# An antibody Fv against NADH dehydrogenase 1 beta subcomplex subunit 7

The surface this antibody covers is part helix and part loop, with lysines and arginines lying beside exposed aromatic and aliphatic side chains. It belongs to NADH dehydrogenase [ubiquinone] 1 beta subcomplex subunit 7, a component of mitochondrial complex I.

Target sequence: MGSSDQSEMIASREDMKRAKLDIGYRDFCAHLLIPLNECRRKSFYLPWKCGHERHVYEKCQYKEYMKRVASVKASKGDGH

Starting Fv: VH: QITLKESGPTLVKPTQTLTLTCTFSGFSLSTDDVNLSWIRQPPGKALEWLASILSSDDKVYNPSLKSRLTVTKDTSKNQVVLTMTNMDPVDTATYYCARLYLTYLDYWGQGTLVTVSS VL: DIQMTQSPSSLSTSVGDRVTITCRASQDYNSPVAWYQQKPGKAPKLLIYDTSLLQSGVASRFSGSGSGTDFTFTISSLQPEDVATYFCQQVGDYQMTFGQGTKLEIK

Modelled complex:
Amino acid sequence: MGSSDQSEMIASREDMKRAKLDIGYRDFCAHLLIPLNECRRKSFYLPWKCGHERHVYEKCQYKEYMKRVASVKASKGDGH
Amino acid sequence: QITLKESGPTLVKPTQTLTLTCTFSGFSLSTDDVNLSWIRQPPGKALEWLASILSSDDKVYNPSLKSRLTVTKDTSKNQVVLTMTNMDPVDTATYYCARLYLTYLDYWGQGTLVTVSS
Amino acid sequence: DIQMTQSPSSLSTSVGDRVTITCRASQDYNSPVAWYQQKPGKAPKLLIYDTSLLQSGVASRFSGSGSGTDFTFTISSLQPEDVATYFCQQVGDYQMTFGQGTKLEIK
């Protein structure tokens, strides 16, 4: 099934609306941003709190970036 | 039933240290993932946040008052204590403690009026 | 520094009228707003949390909306018991900030 990537979005649209994510953050990593934002709100937004949740979210963002880089290289075919 | 109640002196002289105790029931600062805040309101004026103490024991203070404020908790007594040094007549206000869930103050004490006067 | 600018500072209107109060944050902290009602001699009471959600036991005539820096509180049909002062509140930049309040009276 060629559309499986869209159906593999982990956070539902309703979860993202309930958590009030800005549209620019409703990506494949949204399921990790939701608990990060909840942790921040519980912790008065203190910068030394929520290190685990931040790390997991940033790791997802980095992995998604690397997939896009790899996809661009593959689509160009002869890049070396 | 969730309740909070402020207790302490109602009259304080200038330069003295104010100590207020919030005694609460119906929730736990150690197990219920909720926090507690102190807010004051001068007569006829806006609410002013003073400090918050988190279930993690992290403390956050209003930057304009930070040097004068200390907040601590005693989870075995369900109490939080606010200390404010060098009181001045402009600090005359009703002082509230309130439960902080996420970023919202969902339950408040009745408040206690503290008058700072010679 | 967070500042919440609330408008108007006072309002006098008639029973049944629609009331709108606004709150503007000095910056966009991507943080929800709460609205409180306070009657003379009483502690504030939470009405709206998370910008738009009704607290349990609060009448449905109260509502909230907004995003970014601009937030709105509405009473769809003013009732006599709604005479009070209303405050917005937000947490951002490691601080909690209240609007200066709106006194609501009936003509």

Every structure here is computed, and each mutation's effect is inferred from a model's assessment of the interface, not measured. Residues are numbered sequentially along each chain, without an antibody numbering scheme. Each round starts from the running best and is compared with it.

## CDR-L1 and the CDR3 loops

Round 1. What happens when light-chain P32L, in CDR-L1, is combined with light-chain Y94G, in CDR-L3?

Prediction: Predicted affinity is higher, and both mutations are carried forward. Pro32 rests against target Arg41, while Leu32 reaches target Lys20 as well. Tyr94 lies against target Tyr45, Leu46 and Pro47, whereas Gly94 forms backbone-to-backbone hydrogen bonds with target Phe44 and Tyr45. Removing the ring may let the main chains approach each other, though neither mutation can be credited alone.

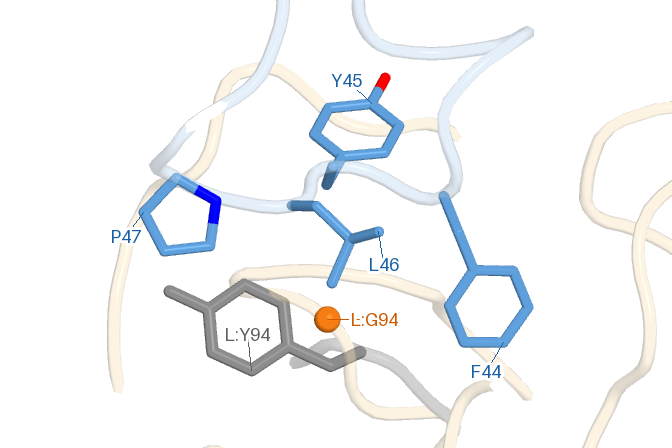
Light-chain Y94G, with the old side chain in gray, the new residue in orange and target Phe44, Tyr45, Leu46 and Pro47 in blue. Dashes in these pictures mark polar contacts in a single prediction; the description keeps to bonds found in a majority of the models.

Round 2. How does light-chain N30Y, in CDR-L1, fare?

Prediction: The variant is less likely to bind, by the model, and Asn30 stays. Asn30 makes a backbone hydrogen bond with target Tyr45. Tyr30 settles against target Tyr25 instead, and neighbouring light-chain Tyr29 loses its backbone hydrogen bond to target Arg40. The larger ring may pull the loop out of position.

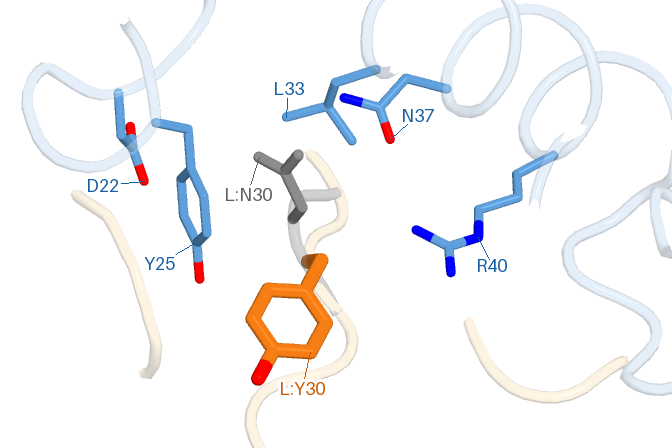
Light-chain N30Y with target Asp22, Tyr25, Leu33, Asn37 and Arg40.

Round 3. What does heavy-chain L102I do in CDR-H3?

Prediction: Predicted affinity is about the same, so the running best keeps Leu102. Leucine contacts target Lys42, and its isomer isoleucine touches Arg41 too. Heavy-chain Asp33 gains a salt bridge to target Lys42, but heavy-chain Thr103 and light-chain Ser31 no longer lie against target Tyr45. These shifts plausibly cancel.

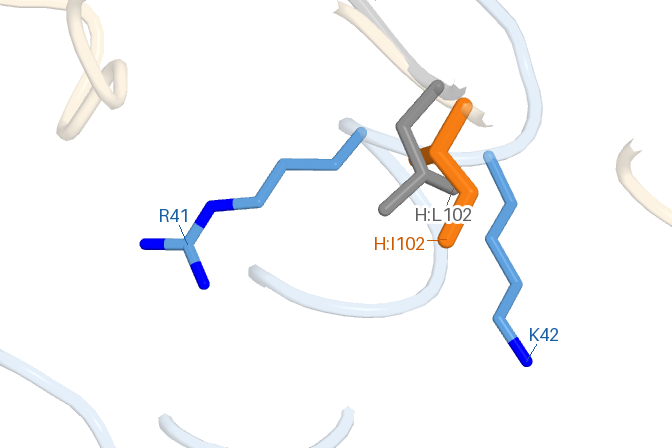
Heavy-chain L102I beside target Arg41 and Lys42.

## CDR-L2 and target Lys20

Round 4. What follows from light-chain S52D, which puts a negative charge in CDR-L2?

Prediction: By the model, this design is more likely to bind, and it becomes the running best. Ser52 hydrogen-bonds to target Lys20 in the starting Fv but has no stable partner by this round. Asp52 forms a salt bridge with that lysine, and light-chain Asp50 gains a backbone hydrogen bond to it. Pairing opposite charges is the likely benefit.

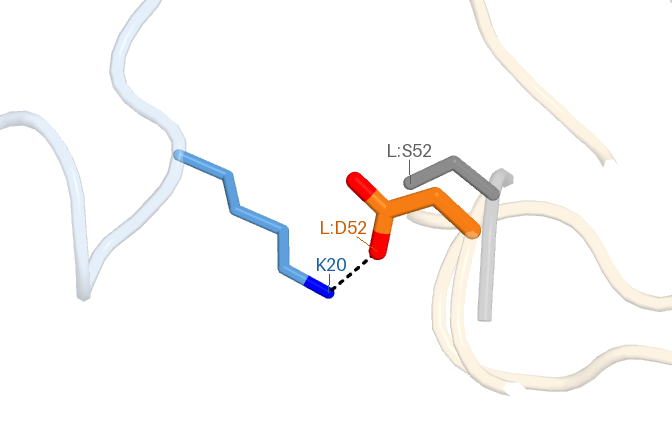
Light-chain S52D beside target Lys20.

Round 5. And light-chain L53N, one position along?

Prediction: Predicted affinity is higher, and Asn53 joins the running best. Leu53 only grazes target Lys20, whereas asparagine hydrogen-bonds to it. A polar amide probably suits the lysine's charged tip better than a hydrocarbon does. Nearby, target Arg41 trades its contact with light-chain Leu32 for one with heavy-chain Leu102 and a salt bridge with light-chain Asp50.

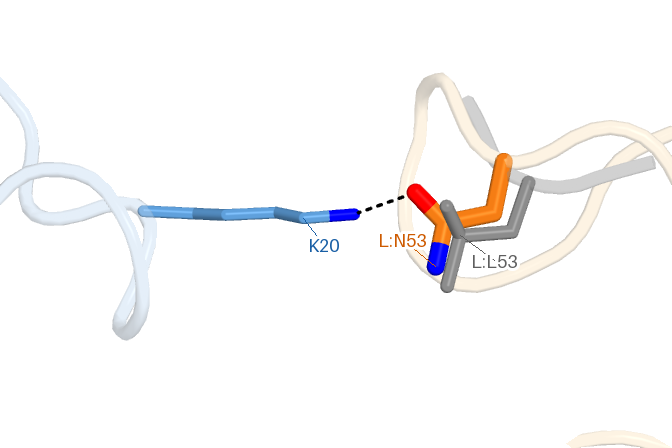
Light-chain L53N beside target Lys20.

## The loops around target Arg41 and Tyr45

Round 6. What is the effect of light-chain G94S in CDR-L3?

Prediction: Predicted affinity is far lower, and Gly94 is retained. Serine still hydrogen-bonds to the backbone of target Tyr45, but glycine's main-chain pairing with target Phe44 and Tyr45 is gone. Even a small side chain may crowd this spot or disfavor a backbone shape that glycine adopts easily.

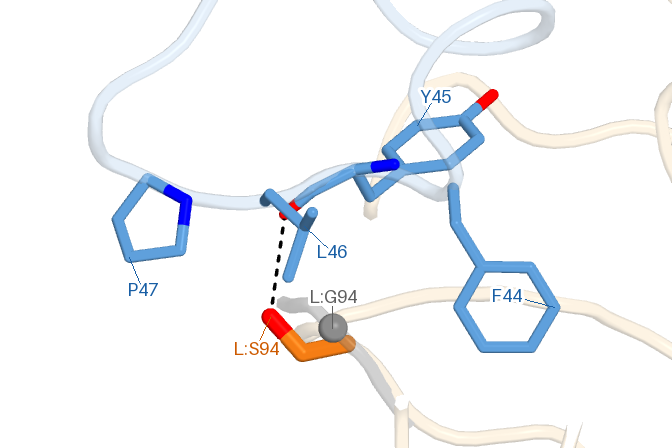
Light-chain G94S with target Phe44, Tyr45, Leu46 and Pro47.

Round 7. How do heavy-chain L102Y, in CDR-H3, and light-chain Y29N, in CDR-L1, behave together?

Prediction: The model finds the variant about as likely to bind, and neither mutation is kept. Tyr102 preserves leucine's contacts with target Arg41 and Lys42 and adds a hydrogen bond to target Glu38. Tyr29 has a backbone hydrogen bond to target Arg40 and leans on Tyr45, but Asn29 merely brushes them. A gain at one site may offset a loss at the other, though the pair cannot be separated here.

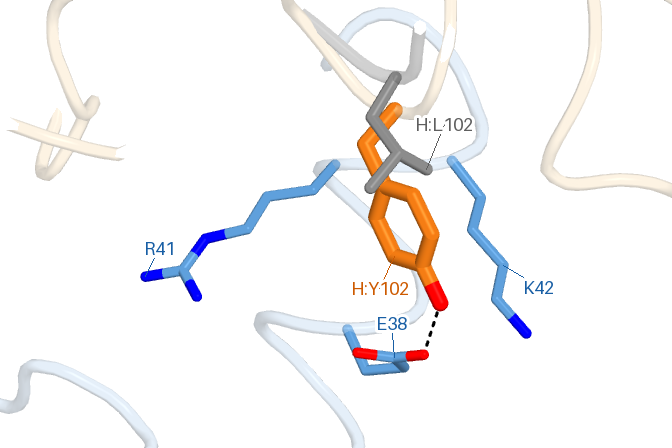
Heavy-chain L102Y with target Glu38, Arg41 and Lys42.

Round 8. What comes of heavy-chain Y104G, further along CDR-H3?

Prediction: Binding is far less likely, by the model, so Tyr104 remains. The tyrosine makes only glancing contact with target Arg41, and glycine has no lasting contact. However, heavy-chain Leu102 also lets go of target Arg41 and Lys42, and heavy-chain Thr103 leaves target Tyr45. This suggests that the ring braces the loop and positions its neighbours.

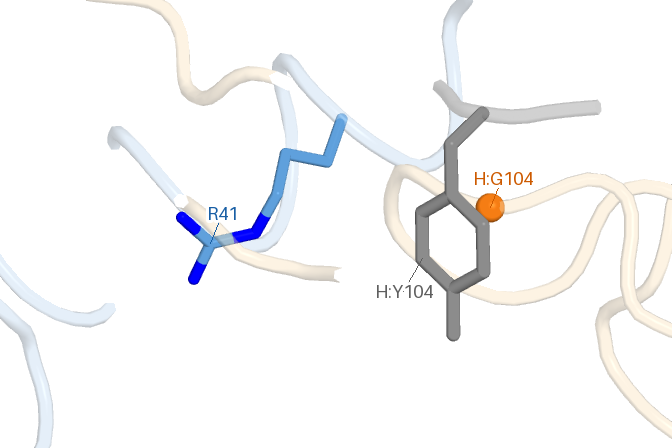
Heavy-chain Y104G near target Arg41.

Round 9. How does the design respond to light-chain D93V in CDR-L3?

Prediction: It has lower predicted affinity, and the mutation is dropped. Asp93 pairs its backbone with that of target Tyr45, while Val93 just skims target Phe44, Tyr45 and Pro47. Because the lost hydrogen bond belongs to the main chain, the branched valine probably acts by changing the loop's shape.

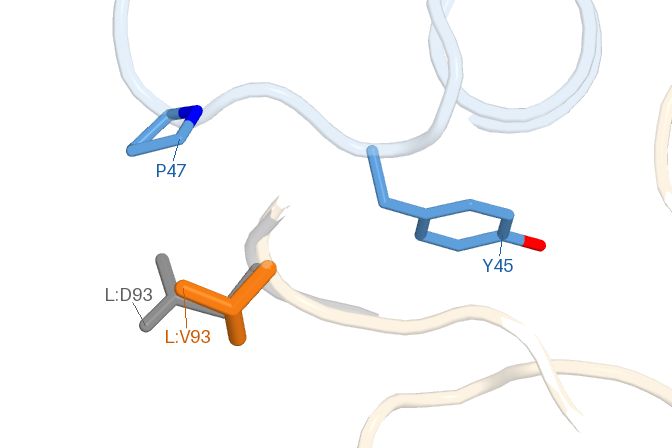
Light-chain D93V with target Tyr45 and Pro47.

Round 10. What about light-chain L32G in CDR-L1?

Prediction: The model makes this variant less likely to bind, and Leu32 stays. Leucine lies against target Lys20, while glycine has no consistent partner. Light-chain Asp50 switches its salt bridge from target Arg41 to Lys20, and light-chain Tyr29 loses its backbone hydrogen bond to target Arg40. Leucine's bulk may help organize this corner of the interface.

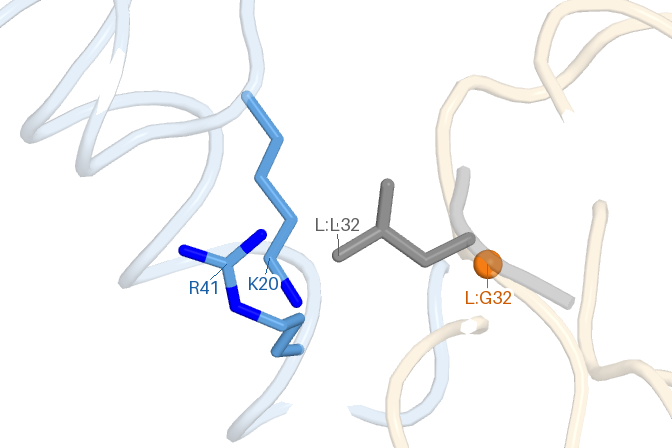
Light-chain L32G with target Lys20 and Arg41.

Round 11. Where does light-chain G94V, in CDR-L3, rank?

Prediction: Predicted affinity is lower, leaving the running best unchanged. Valine loses glycine's backbone hydrogen bonds and makes only faint contact with target Phe44, Tyr45 and Leu46. New heavy-chain contacts, including a hydrogen bond from Ser56 to target Lys49, apparently do not compensate. Both serine and valine point to a preference for glycine, but the contacts do not explain why the smaller serine costs more.

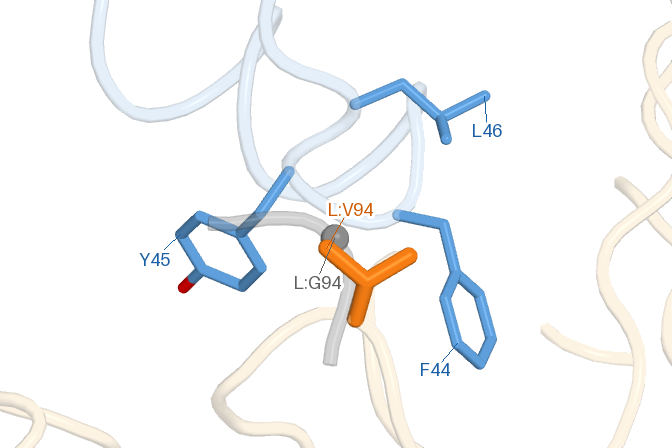
Light-chain G94V with target Phe44, Tyr45 and Leu46.

## The surface facing target Lys42 to Lys49

Round 12. What does heavy-chain D33Q, which removes a charge from CDR-H1, bring?

Prediction: Predicted affinity is essentially unchanged, and Asp33 is kept. Both side chains rest against target Lys42. Asp33 has no salt bridge to that lysine in the running best, which may be why a neutral amide serves equally well.

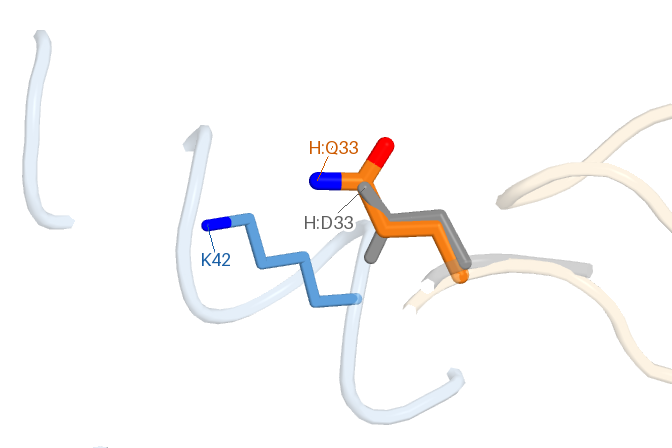
Heavy-chain D33Q beside target Lys42.

Round 13. How does heavy-chain D58E, in CDR-H2, compare?

Prediction: The design is about equally likely to bind, by the model, and the mutation is not adopted. Glutamate keeps aspartate's salt bridge to target Lys49. The long, flexible lysine can presumably meet a carboxylate at either length.

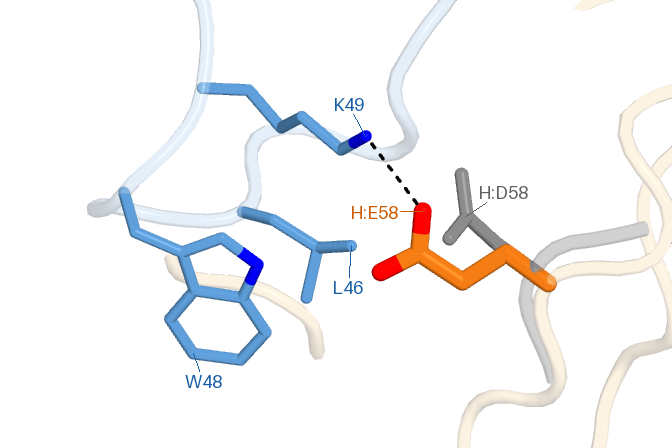
Heavy-chain D58E with target Leu46, Trp48 and Lys49.

Round 14. What happens with light-chain V91M in CDR-L3?

Prediction: There is little change in predicted affinity, so Val91 remains. Methionine sits against target Phe44 and Tyr45 just as valine does, with some reshuffling of other contacts around target Arg41 and Tyr45. A flexible hydrophobic chain seems able to adapt to these rings without adding an advantage.

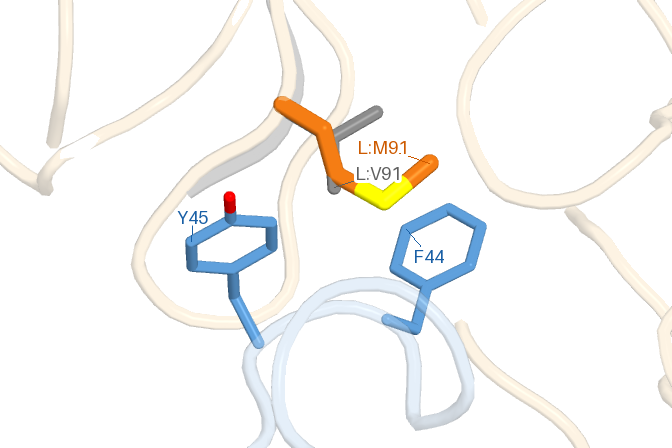
Light-chain V91M with target Phe44 and Tyr45.

Round 15. What is the result of heavy-chain S52Y in CDR-H2?

Prediction: Predicted affinity is much lower, and the serine is retained. Either residue touches target Phe44. With tyrosine, however, heavy-chain Trp49 loses its own contact with Phe44, heavy-chain Asp58 loses its salt bridge to target Lys49, and heavy-chain Asp33 leaves target Lys42. The added ring probably overfills the pocket around the phenylalanine.

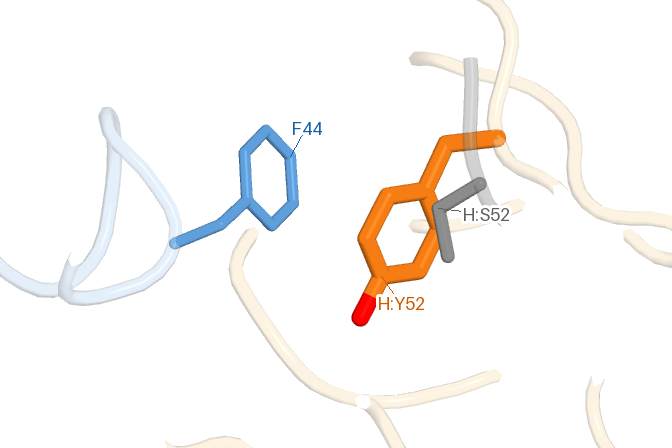
Heavy-chain S52Y beside target Phe44.

Round 16. How does heavy-chain V60K, in the framework just past CDR-H2, fare?

Prediction: The variant is less likely to bind, by the model, and Val60 stays. Lysine keeps valine's contacts with target Phe44 and Leu46, while light-chain Tyr29 slips off target Tyr45. The contacts alone say little, but placing a charge beside hydrophobic side chains, on an already positive target, is a plausible cost.

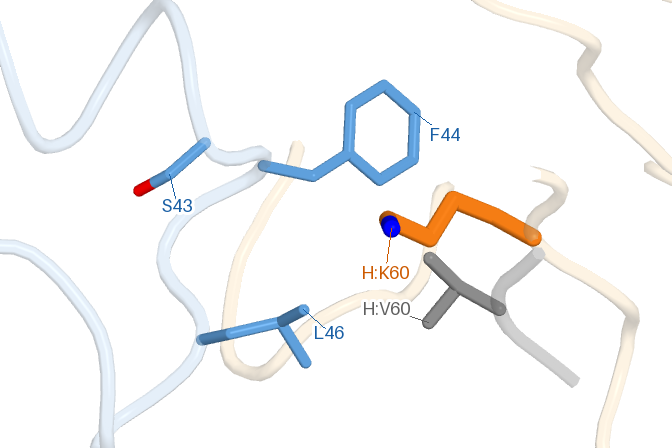
Heavy-chain V60K with target Ser43, Phe44 and Leu46.

Round 17. What does light-chain V91W do in CDR-L3?

Prediction: Predicted affinity is far lower, and the running best stands. Valine nestles against target Phe44 and Tyr45, but the model cannot place the tryptophan variant on the target reliably, so its contacts are unknown. Since methionine is tolerated here, the likely problem is the breadth and rigidity of the indole ring.

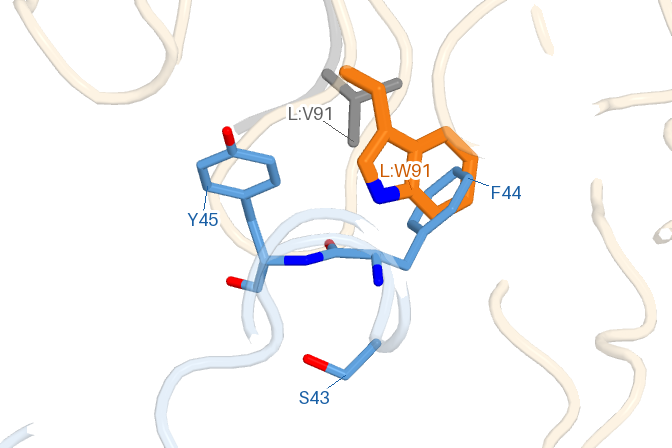
Light-chain V91W, laid onto the earlier design's pose, with target Ser43, Phe44 and Tyr45.

## The whole interface

The overall best design is the one from round 5, carrying light-chain P32L, S52D, L53N and Y94G. Its predicted affinity is far higher than that of the starting Fv, and the model is moderately confident in its interface.

Final Fv: VH: QITLKESGPTLVKPTQTLTLTCTFSGFSLSTDDVNLSWIRQPPGKALEWLASILSSDDKVYNPSLKSRLTVTKDTSKNQVVLTMTNMDPVDTATYYCARLYLTYLDYWGQGTLVTVSS VL: DIQMTQSPSSLSTSVGDRVTITCRASQDYNSLVAWYQQKPGKAPKLLIYDTDNLQSGVASRFSGSGSGTDFTFTISSLQPEDVATYFCQQVGDGQMTFGQGTKLEIK

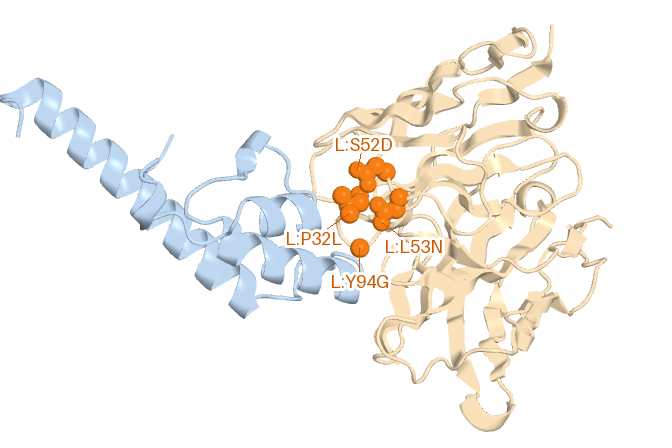
The whole final complex, with the target in pale blue, the binder in pale orange and the side chains that differ from the start as orange spheres.

What, then, does this target want from a binder?

At target Phe44 and Tyr45, the predictions favor a close-fitting, mostly hydrophobic pocket together with backbone pairing. Heavy-chain Trp49, Ser52, Leu54, Val60 and Leu100 surround the phenylalanine with light-chain Val91 and Met96. Light-chain Asp93 and Gly94 supply the main-chain hydrogen bonds, and glycine is preferred over both serine and valine at position 94.

At target Lys20, they favor acidic and polar partners, light-chain Asp52 and Asn53, with the hydrophobic light-chain Leu32 alongside. Toward target Arg41, Lys42 and Lys49 there is more latitude: the heavy chain accepts leucine or isoleucine at 102, aspartate or glutamine at 33, and either acid at 58.

The predictions weigh against large rings at heavy-chain 52 and light-chain 30 and 91, against lysine at heavy-chain 60, and against valine at light-chain 93. They also disfavor trimming light-chain Leu32 or heavy-chain Tyr104 to glycine, probably because these side chains hold their neighbours against the target.